# Minibinder variants against V-type ATP synthase subunit E

The target was V-type ATP synthase subunit E from Clostridioides difficile.

Target sequence: MGNEQKMIDRIIADAKQEAQEILDKAKSEADLKVNSANEKAEKEMASYTKLAEAEAEKAASKEISGAYMEAKKQILSKKQEILEEVILEAKNKLLNLKDNEYEEIILNMIEKSNCTDDSEIVLSKKDKKTLKDVLSKKGIKVSDETRDITGGFIVKKGDIEYNYSFEAIIAVEHEYIEQIAAEILFN

Starting binder sequence: RNKNAGKSLPEKAQIILQVMRVIVGDAFGNPKLPPAPAGMTPEERRANKRERRADDRAVLEELQ

Computed backbone of the complex, before any changes:
């Protein structure tokens, strides 16, 4: 009678022990899975944060560089506008010189031309009126023909004409004038 | 470095005008225009071009 009860109690105790061991193993395995999942999630989150920060830095740098290039383009555009305006103003001043300043320039140009007896000077209608007598006293032949030019003159030698109007000279030297004006304005 | 930095645009235009006056005054040495009626040699034209550029620079330097 007492030996059968002790055997039953041992069978129940062994079954409880095995059940507890199964529960402890299941808990341990669940804890490992949760910890592994948490570690993976933390690594992925750190990776995404690092990538997002790198992309934000790249985007900011690109925007700053773009703003700098736009500012540089605006400065260059403004410099070109000022350059064109100042050259135009200087050209207009040249074409509207006082009569005494203009005459001095024309006489100096003609002196440098070394015009010969085979050549004659073609003037504008205005300049023929004002300069013909002065030039004739200096032994320079002035054509009866006039030309529609603003400043300067034309040298006629036989059938050949040499255009030394201010417009022609400035057009030929335009790039050189731009170079000098840019130096005066911006350097 | 910019000797003209303190000058107004009208003053700078006046300096450029003076350079233009020199350029037109020296037209007969310009190889881009027809040769002078007196028939300059190619060497004379090159020398006159060098002299014109030097004169232009001298005027620019005086006005700066």
């Amino acid at each position: 009678m007492g030996n059968e009860q002790k055997m039953i109690d041992r069978i129940i105790a062994d079954a409880k022990q095995e059940a507890q061991e199964i529960l402890d193993k299941a808990k341990s395995e669940a804890d490992l899975k949760v910890n592994s999942a948490n570690e993976k999630a933390e690594k992925e989150m750190a990776s995404y944060t690092k990538l997002a920060e790198a992309e934000a830095e790249k985007a900011a740098s690109k925007e700053i560089s773009g703003a700098y290039m736009e500012a540089k383009k605006q400065i260059l555009s403004k410099k070109q506008e000022i350059l064109e305006e100042v050259i135009l103003e200087a050209k207009n001043k040249l074409l509207n010189l006082k009569d005494n300043e203009y005459e001095e320039i024309i006489l100096n140009m003609i002196e440098k031309s070394n015009c010969t007896d085979d050549s004659e000077i073609v003037l504008s209608k205005k300049d023929k009126k004002t300069l013909k007598d002065v030039l004739s006293k200096k032994g320079i032949k002035v054509s009866d023909e006039t030309r529609d030019i603003t400043g300067g003159f034309i040298v006629k030698k036989g059938d050949i004409e040499y255009n030394y109007s201010f417009e022609a000279i400035i057009a030929v030297e335009h790039e050189y004038i731009e170079q000098i004006a840019a130096e005066i304005l911006f350097n | 470095r910019n000797k003209n930095a303190g000058k107004s645009l009208p003053e700078k235009a006046q300096i450029i005008l003076q350079v233009m006056r020199v350029i037109v005054g020296d037209a007969f040495g310009n190889p881009k225009l027809p040769p002078a009626p007196a028939g300059m040699t190619p060497e004379e034209r090159r020398a006159n071009k060098r002299e014109r550029r030097a004169d232009d620079r001298a005027v620019l330097e005086e006005l700066q």

All structures, and every verdict on whether a mutation helped, hurt or preserved binding, were computed rather than measured.

## Helix 1 and its flanking loops

Round 1 made Asn4→Leu in the binder's N-terminal loop, where Asn4 grazed target Ile184. Predicted affinity fell relative to the parent, the best design so far. The variant could not be placed reliably on the target, leaving the cause unknown.

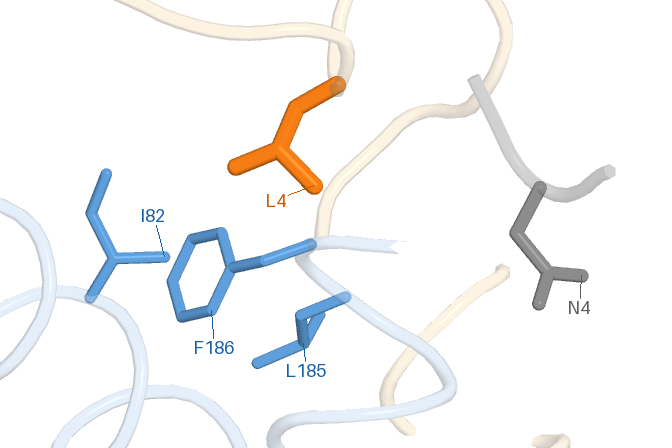
Asn4→Leu near target Ile82, Leu185 and Phe186, with the parent overlaid on the new pose (old side chain gray, new orange, target blue). Dashes in these pictures mark polar contacts in a single prediction; the text goes by what most predictions agree on, which may be fewer bonds.

Round 2 combined Leu17→Trp, Val24→Leu, Lys32→Ile and Ala38→Pro. On helix 1, Leu17 had rested against target Lys93 and Leu94, and Val24 against target Phe166 and Ile169. In the central loop, Lys32 had touched target Val172, while Ala38 skimmed target Ser113 and Asn114. The modelled interaction got weaker, with no dependable pose to implicate any one mutation.

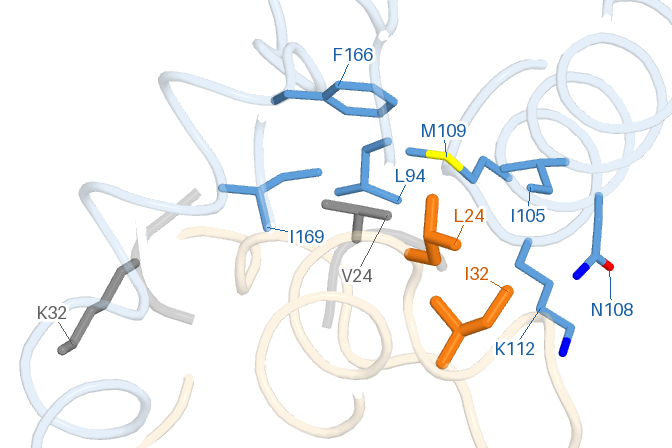
Val24→Leu and Lys32→Ile, with target Met109, Phe166 and Ile169.

Round 3 brought Asn2→His, Lys12→Val, Val24→Ala and Asn30→Tyr. Besides Val24's contacts, the positions at stake met target Asn187 (Asn2), Leu185 (Lys12) and Glu173 (a hydrogen bond from Asn30). The set was predicted to diminish binding. Its pose was uncertain, though lost packing or hydrogen bonding may have contributed.

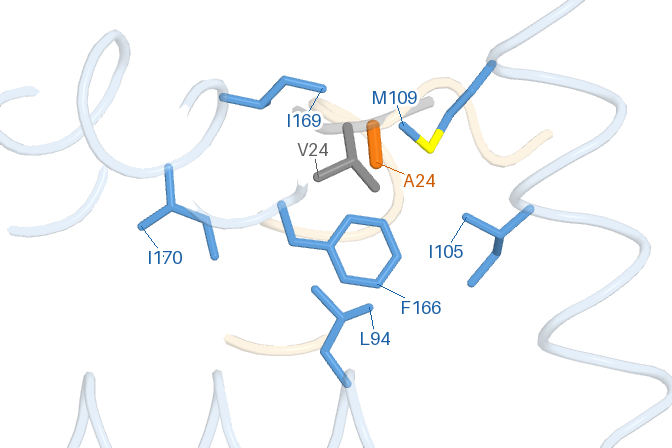
Val24→Ala among target Met109, Phe166 and Ile169.

Round 4 paired Lys3→Thr, at a position without a lasting target contact, with Met20→Ile. Met20 had lain against target Ile87, Ala90 and Lys91. The variant was inferior by the score and lacked a trustworthy pose. Branched isoleucine perhaps could not reach where flexible methionine did.

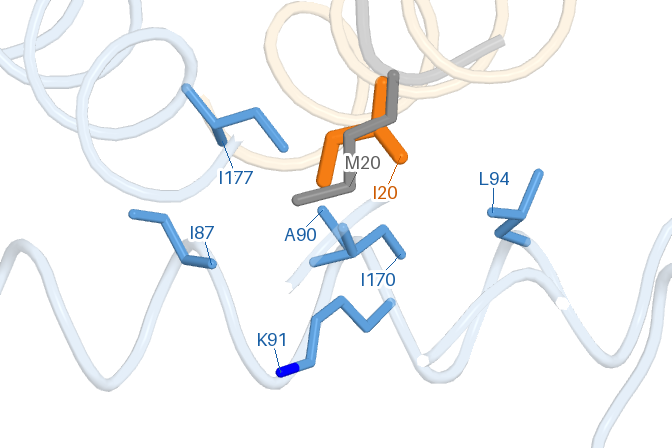
Met20→Ile beside target Ile87, Ala90 and Lys91.

In round 5, Lys32→Leu and Ala36→Val changed the loop residue touching target Val172 and another that brushed target Ser113 and Tyr164. The pair was expected to reduce affinity. No reliable contacts were available to explain why.

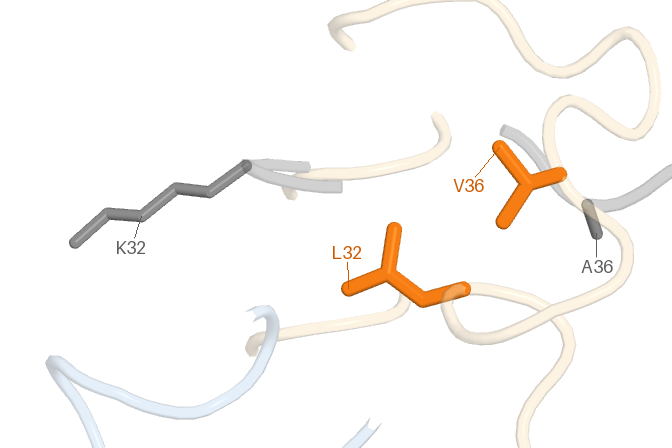
Ala36→Val and Lys32→Leu, with the parent overlaid on the new pose and no target residue near enough to draw.

Round 6 made Asn2→Leu and Pro35→Gln. Asn2 had touched target Asn187, and Pro35's backbone had hydrogen-bonded to target Tyr164. Predicted affinity held about level, the pose was unresolved, and the parent was kept.

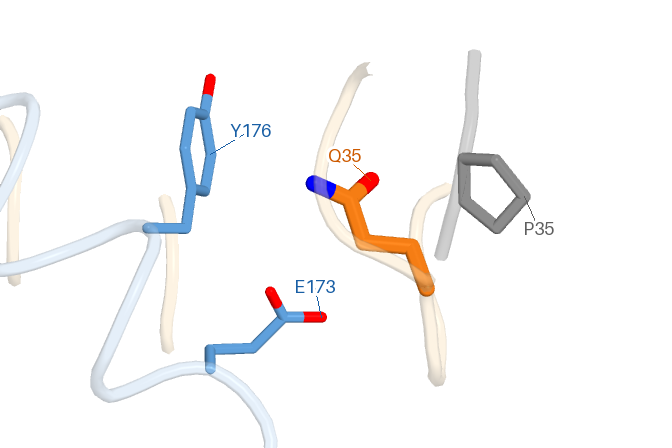
Pro35→Gln near target Glu173 and Tyr176, with the parent overlaid on the new pose.

## The end of helix 1, the central loop and helix 2

Round 7 joined Val24→Tyr and Gly25→Gln with Asp56→Leu and Arg57→His. Val24 had met target Phe166 and Ile169, while Gly25 grazed target Asn108, Met109 and Lys112. On helix 2, Asp56 had hydrogen-bonded to target Tyr176, and Arg57 had formed a salt bridge with target Glu183. Predicted affinity dropped. Without a settled pose, crowding and lost polar bonds were only possible explanations.

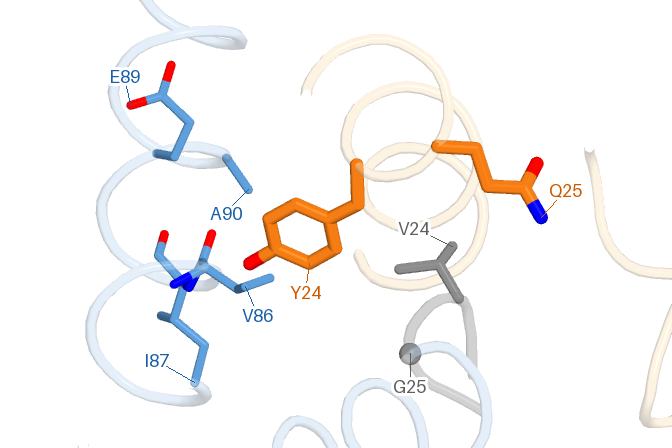
Val24→Tyr and Gly25→Gln near target Val86, Ile87, Glu89 and Ala90, with the parent overlaid on the new pose.

Round 8 tested Phe28→Val alone. The ring had nestled against target Met109, Lys112, Ser113, Phe153 and Tyr164. The modelled interaction probably got weaker. Valine may have covered less of this patch, but its placement was unreliable.

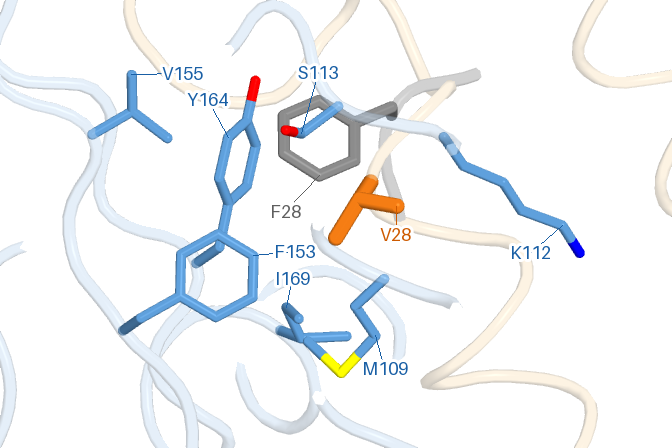
Phe28→Val among target Met109, Phe153 and Tyr164.

Round 9 removed the same ring with Phe28→Ala and added Asn2→Arg next to target Asn187. The variant roughly tied with the parent and was not kept. Its pose was uncertain, but the tie argued against a simple need for bulk at position 28, unless Arg2 compensated.

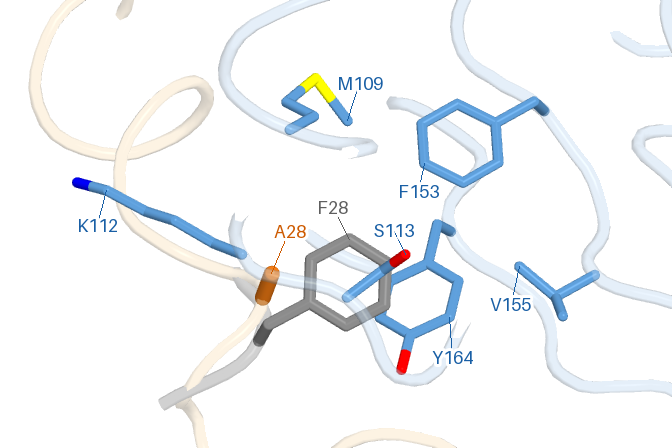
Phe28→Ala beside target Met109, Phe153 and Tyr164.

Round 10 made Asn4→Ile and Leu60→Val. Both old residues had met target Ile184, Asn4 only faintly. This pair was inferior by the score. No clear pose emerged, though valine's shorter reach could have mattered.

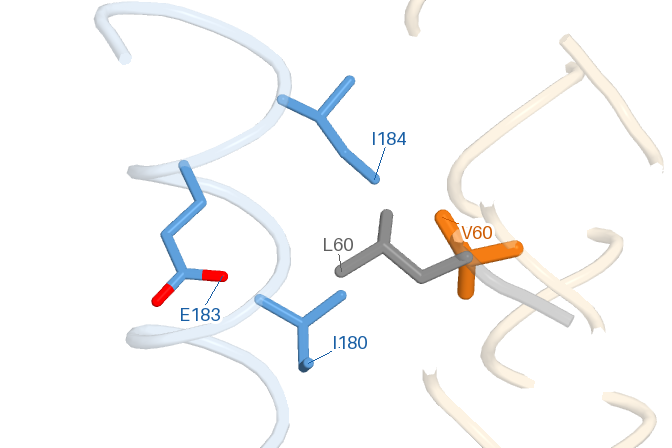
Leu60→Val near target Ile180, Glu183 and Ile184.

Round 11, still on the starting design, combined Phe28→Val at the target's Met109 patch with Pro34→Gly. Pro34 had leaned on target Tyr162 and made a backbone hydrogen bond to target Tyr164. Predicted affinity rose, and the variant became the parent. Val28 kept the ring's partners except target Phe153. Gly34 only skimmed the target, but binder Leu33 gained a backbone-to-backbone hydrogen bond with target Asn163 as binder Pro35 lost its bond to target Tyr164. Comparison with round 8 suggested that glycine made the difference alongside Val28, perhaps by letting the loop resettle.

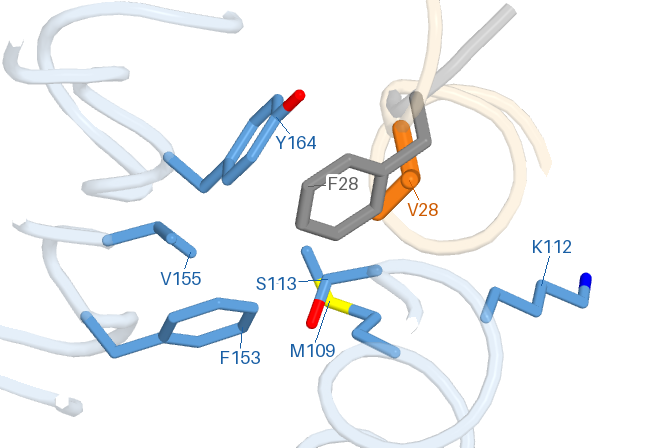
Phe28→Val with target Met109, Lys112, Ser113 and Tyr164.

Round 12 applied Asp56→Tyr and Arg57→Gln to the partners of target Tyr176 and Glu183. Predicted binding was little changed, so the parent stayed. Tyr56 lay against target Tyr176 without the hydrogen bond, and Gln57 held no steady contact. Gains elsewhere, including a bond from binder Asn4 to the backbone of target Ile184, may have offset these losses.

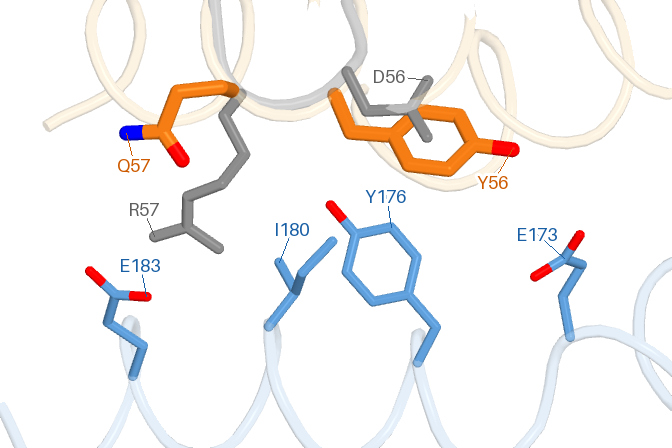
Asp56→Tyr and Arg57→Gln near target Tyr176 and Glu183.

## The hydrophobic face of helix 1

Round 13 made Ile16→Tyr and Lys32→Met. Ile16 had sat against target Ala181, Ile184 and Leu185, and Lys32 against target Val172. Predicted affinity fell sharply, and no reliable pose was found. A large ring with a hydroxyl plausibly fitted this aliphatic site poorly, although the mutations were not separated.

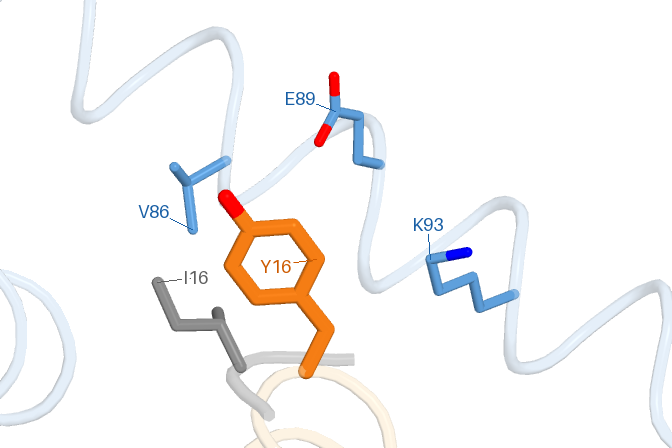
Ile16→Tyr near target Val86, Glu89 and Lys93, with the parent overlaid on the new pose.

In round 14, Val28→Ile enlarged the residue facing target Met109, Lys112, Ser113 and Tyr164. The modelled interaction stayed about as strong, and valine was retained. Isoleucine met the same partners, so its extra carbon apparently added little.

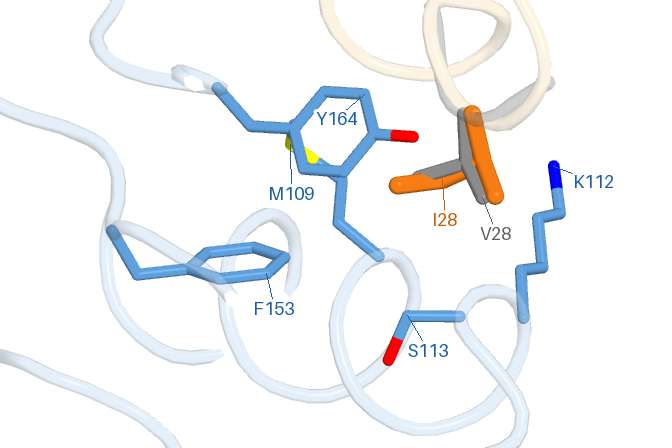
Val28→Ile among target Met109, Lys112, Ser113 and Tyr164.

Round 15 combined Ile16→Leu, Leu17→Phe, Gly25→Pro and Asp55→Arg. Ile16 had contacted target Ala181, Ile184 and Leu185, and Leu17 target Ala90, Lys93 and Leu94. Gly25's backbone had hydrogen-bonded to target Lys112, while Asp55 had no regular partner. The set was predicted to boost binding greatly and became the parent.

Leu16 left target Leu185 but added target Val86, Ile87, Ala90 and Ile180, spanning two helical segments. Phe17 extended to target Leu97, and Pro25 met target Met109. Fuller hydrophobic packing was the likely reason, and it may have outweighed Arg55's closeness to the like-charged target Lys112. No single mutation could be credited.

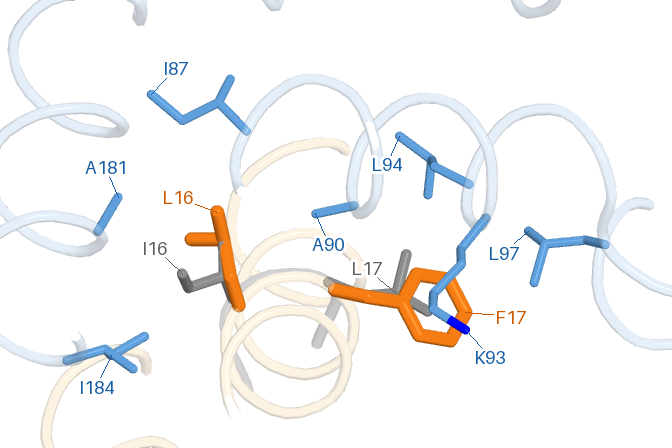
Ile16→Leu and Leu17→Phe among target Ile87, Ala90, Leu97 and Ile184.

## Helix 2 against the target's C-terminal helix

Round 16 tested Leu60→Val alone, where leucine had pressed against target Ile180 and Ile184. The mutation was expected to reduce affinity and was dropped. Val60 scarcely reached either residue, suggesting that length mattered here, consistent with round 10.

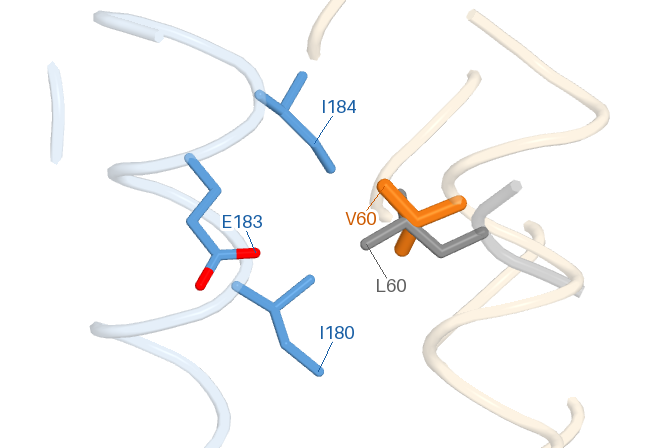
Leu60→Val opposite target Ile180, Glu183 and Ile184.

Round 17 made Asp56→Ser, where aspartate had both packed against and hydrogen-bonded to target Tyr176. The variant was superior by the score and was kept. Ser56 retained only the hydrogen bond, while binder Val19, Ile23 and Val24 gained contacts with target Ile180, Glu173 and Met109, respectively. A small, neutral partner for the tyrosine may have let the binder seat more closely.

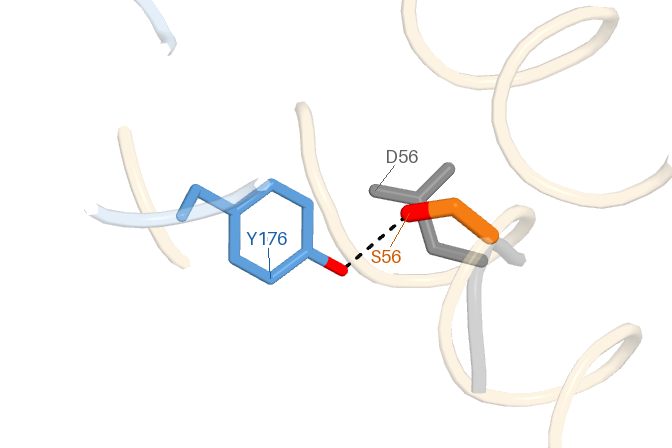
Asp56→Ser beside target Tyr176.

## The whole interface

The round 17 variant ranked best, with predicted affinity far above the start. It carried Ile16→Leu, Leu17→Phe, Gly25→Pro, Phe28→Val, Pro34→Gly, Asp55→Arg and Asp56→Ser.

Final binder sequence: RNKNAGKSLPEKAQILFQVMRVIVPDAVGNPKLGPAPAGMTPEERRANKRERRARSRAVLEELQ

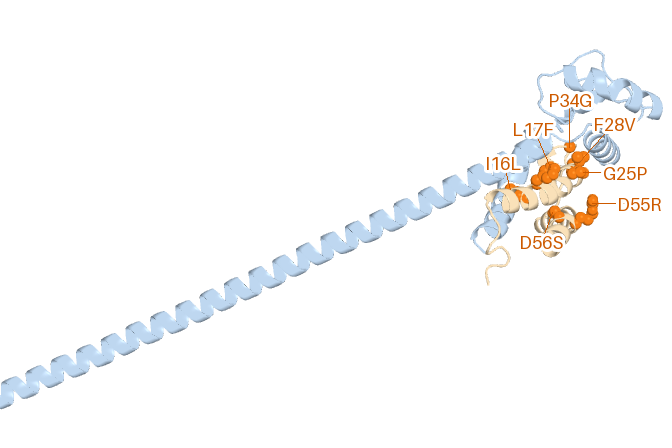
The final complex, with the target pale blue, the binder pale orange and side chains that differ from the start as orange spheres.

The predictions favored a hydrophobic helix 1 face, with Leu16 between target Ile87 and Ile184 and Phe17 toward target Leu94 and Leu97, although these two were judged only within a group. Binder Met20 and Val24 continued that face, and valine or isoleucine sufficed at position 28 alongside a flexible Gly34. On helix 2, they favored a small, neutral hydrogen-bonding residue at position 56 for target Tyr176, and leucine's reach at position 60. Binder Arg21, Asp26, Arg52 and Arg57 supplied salt bridges to target Glu101, Lys112, Glu173 and Glu183, respectively.

The predictions disfavored shortening binder Leu60. Tyrosine at position 16 and replacements of Met20, Val24 or Lys32 also looked best avoided, though that evidence came only from combined mutations.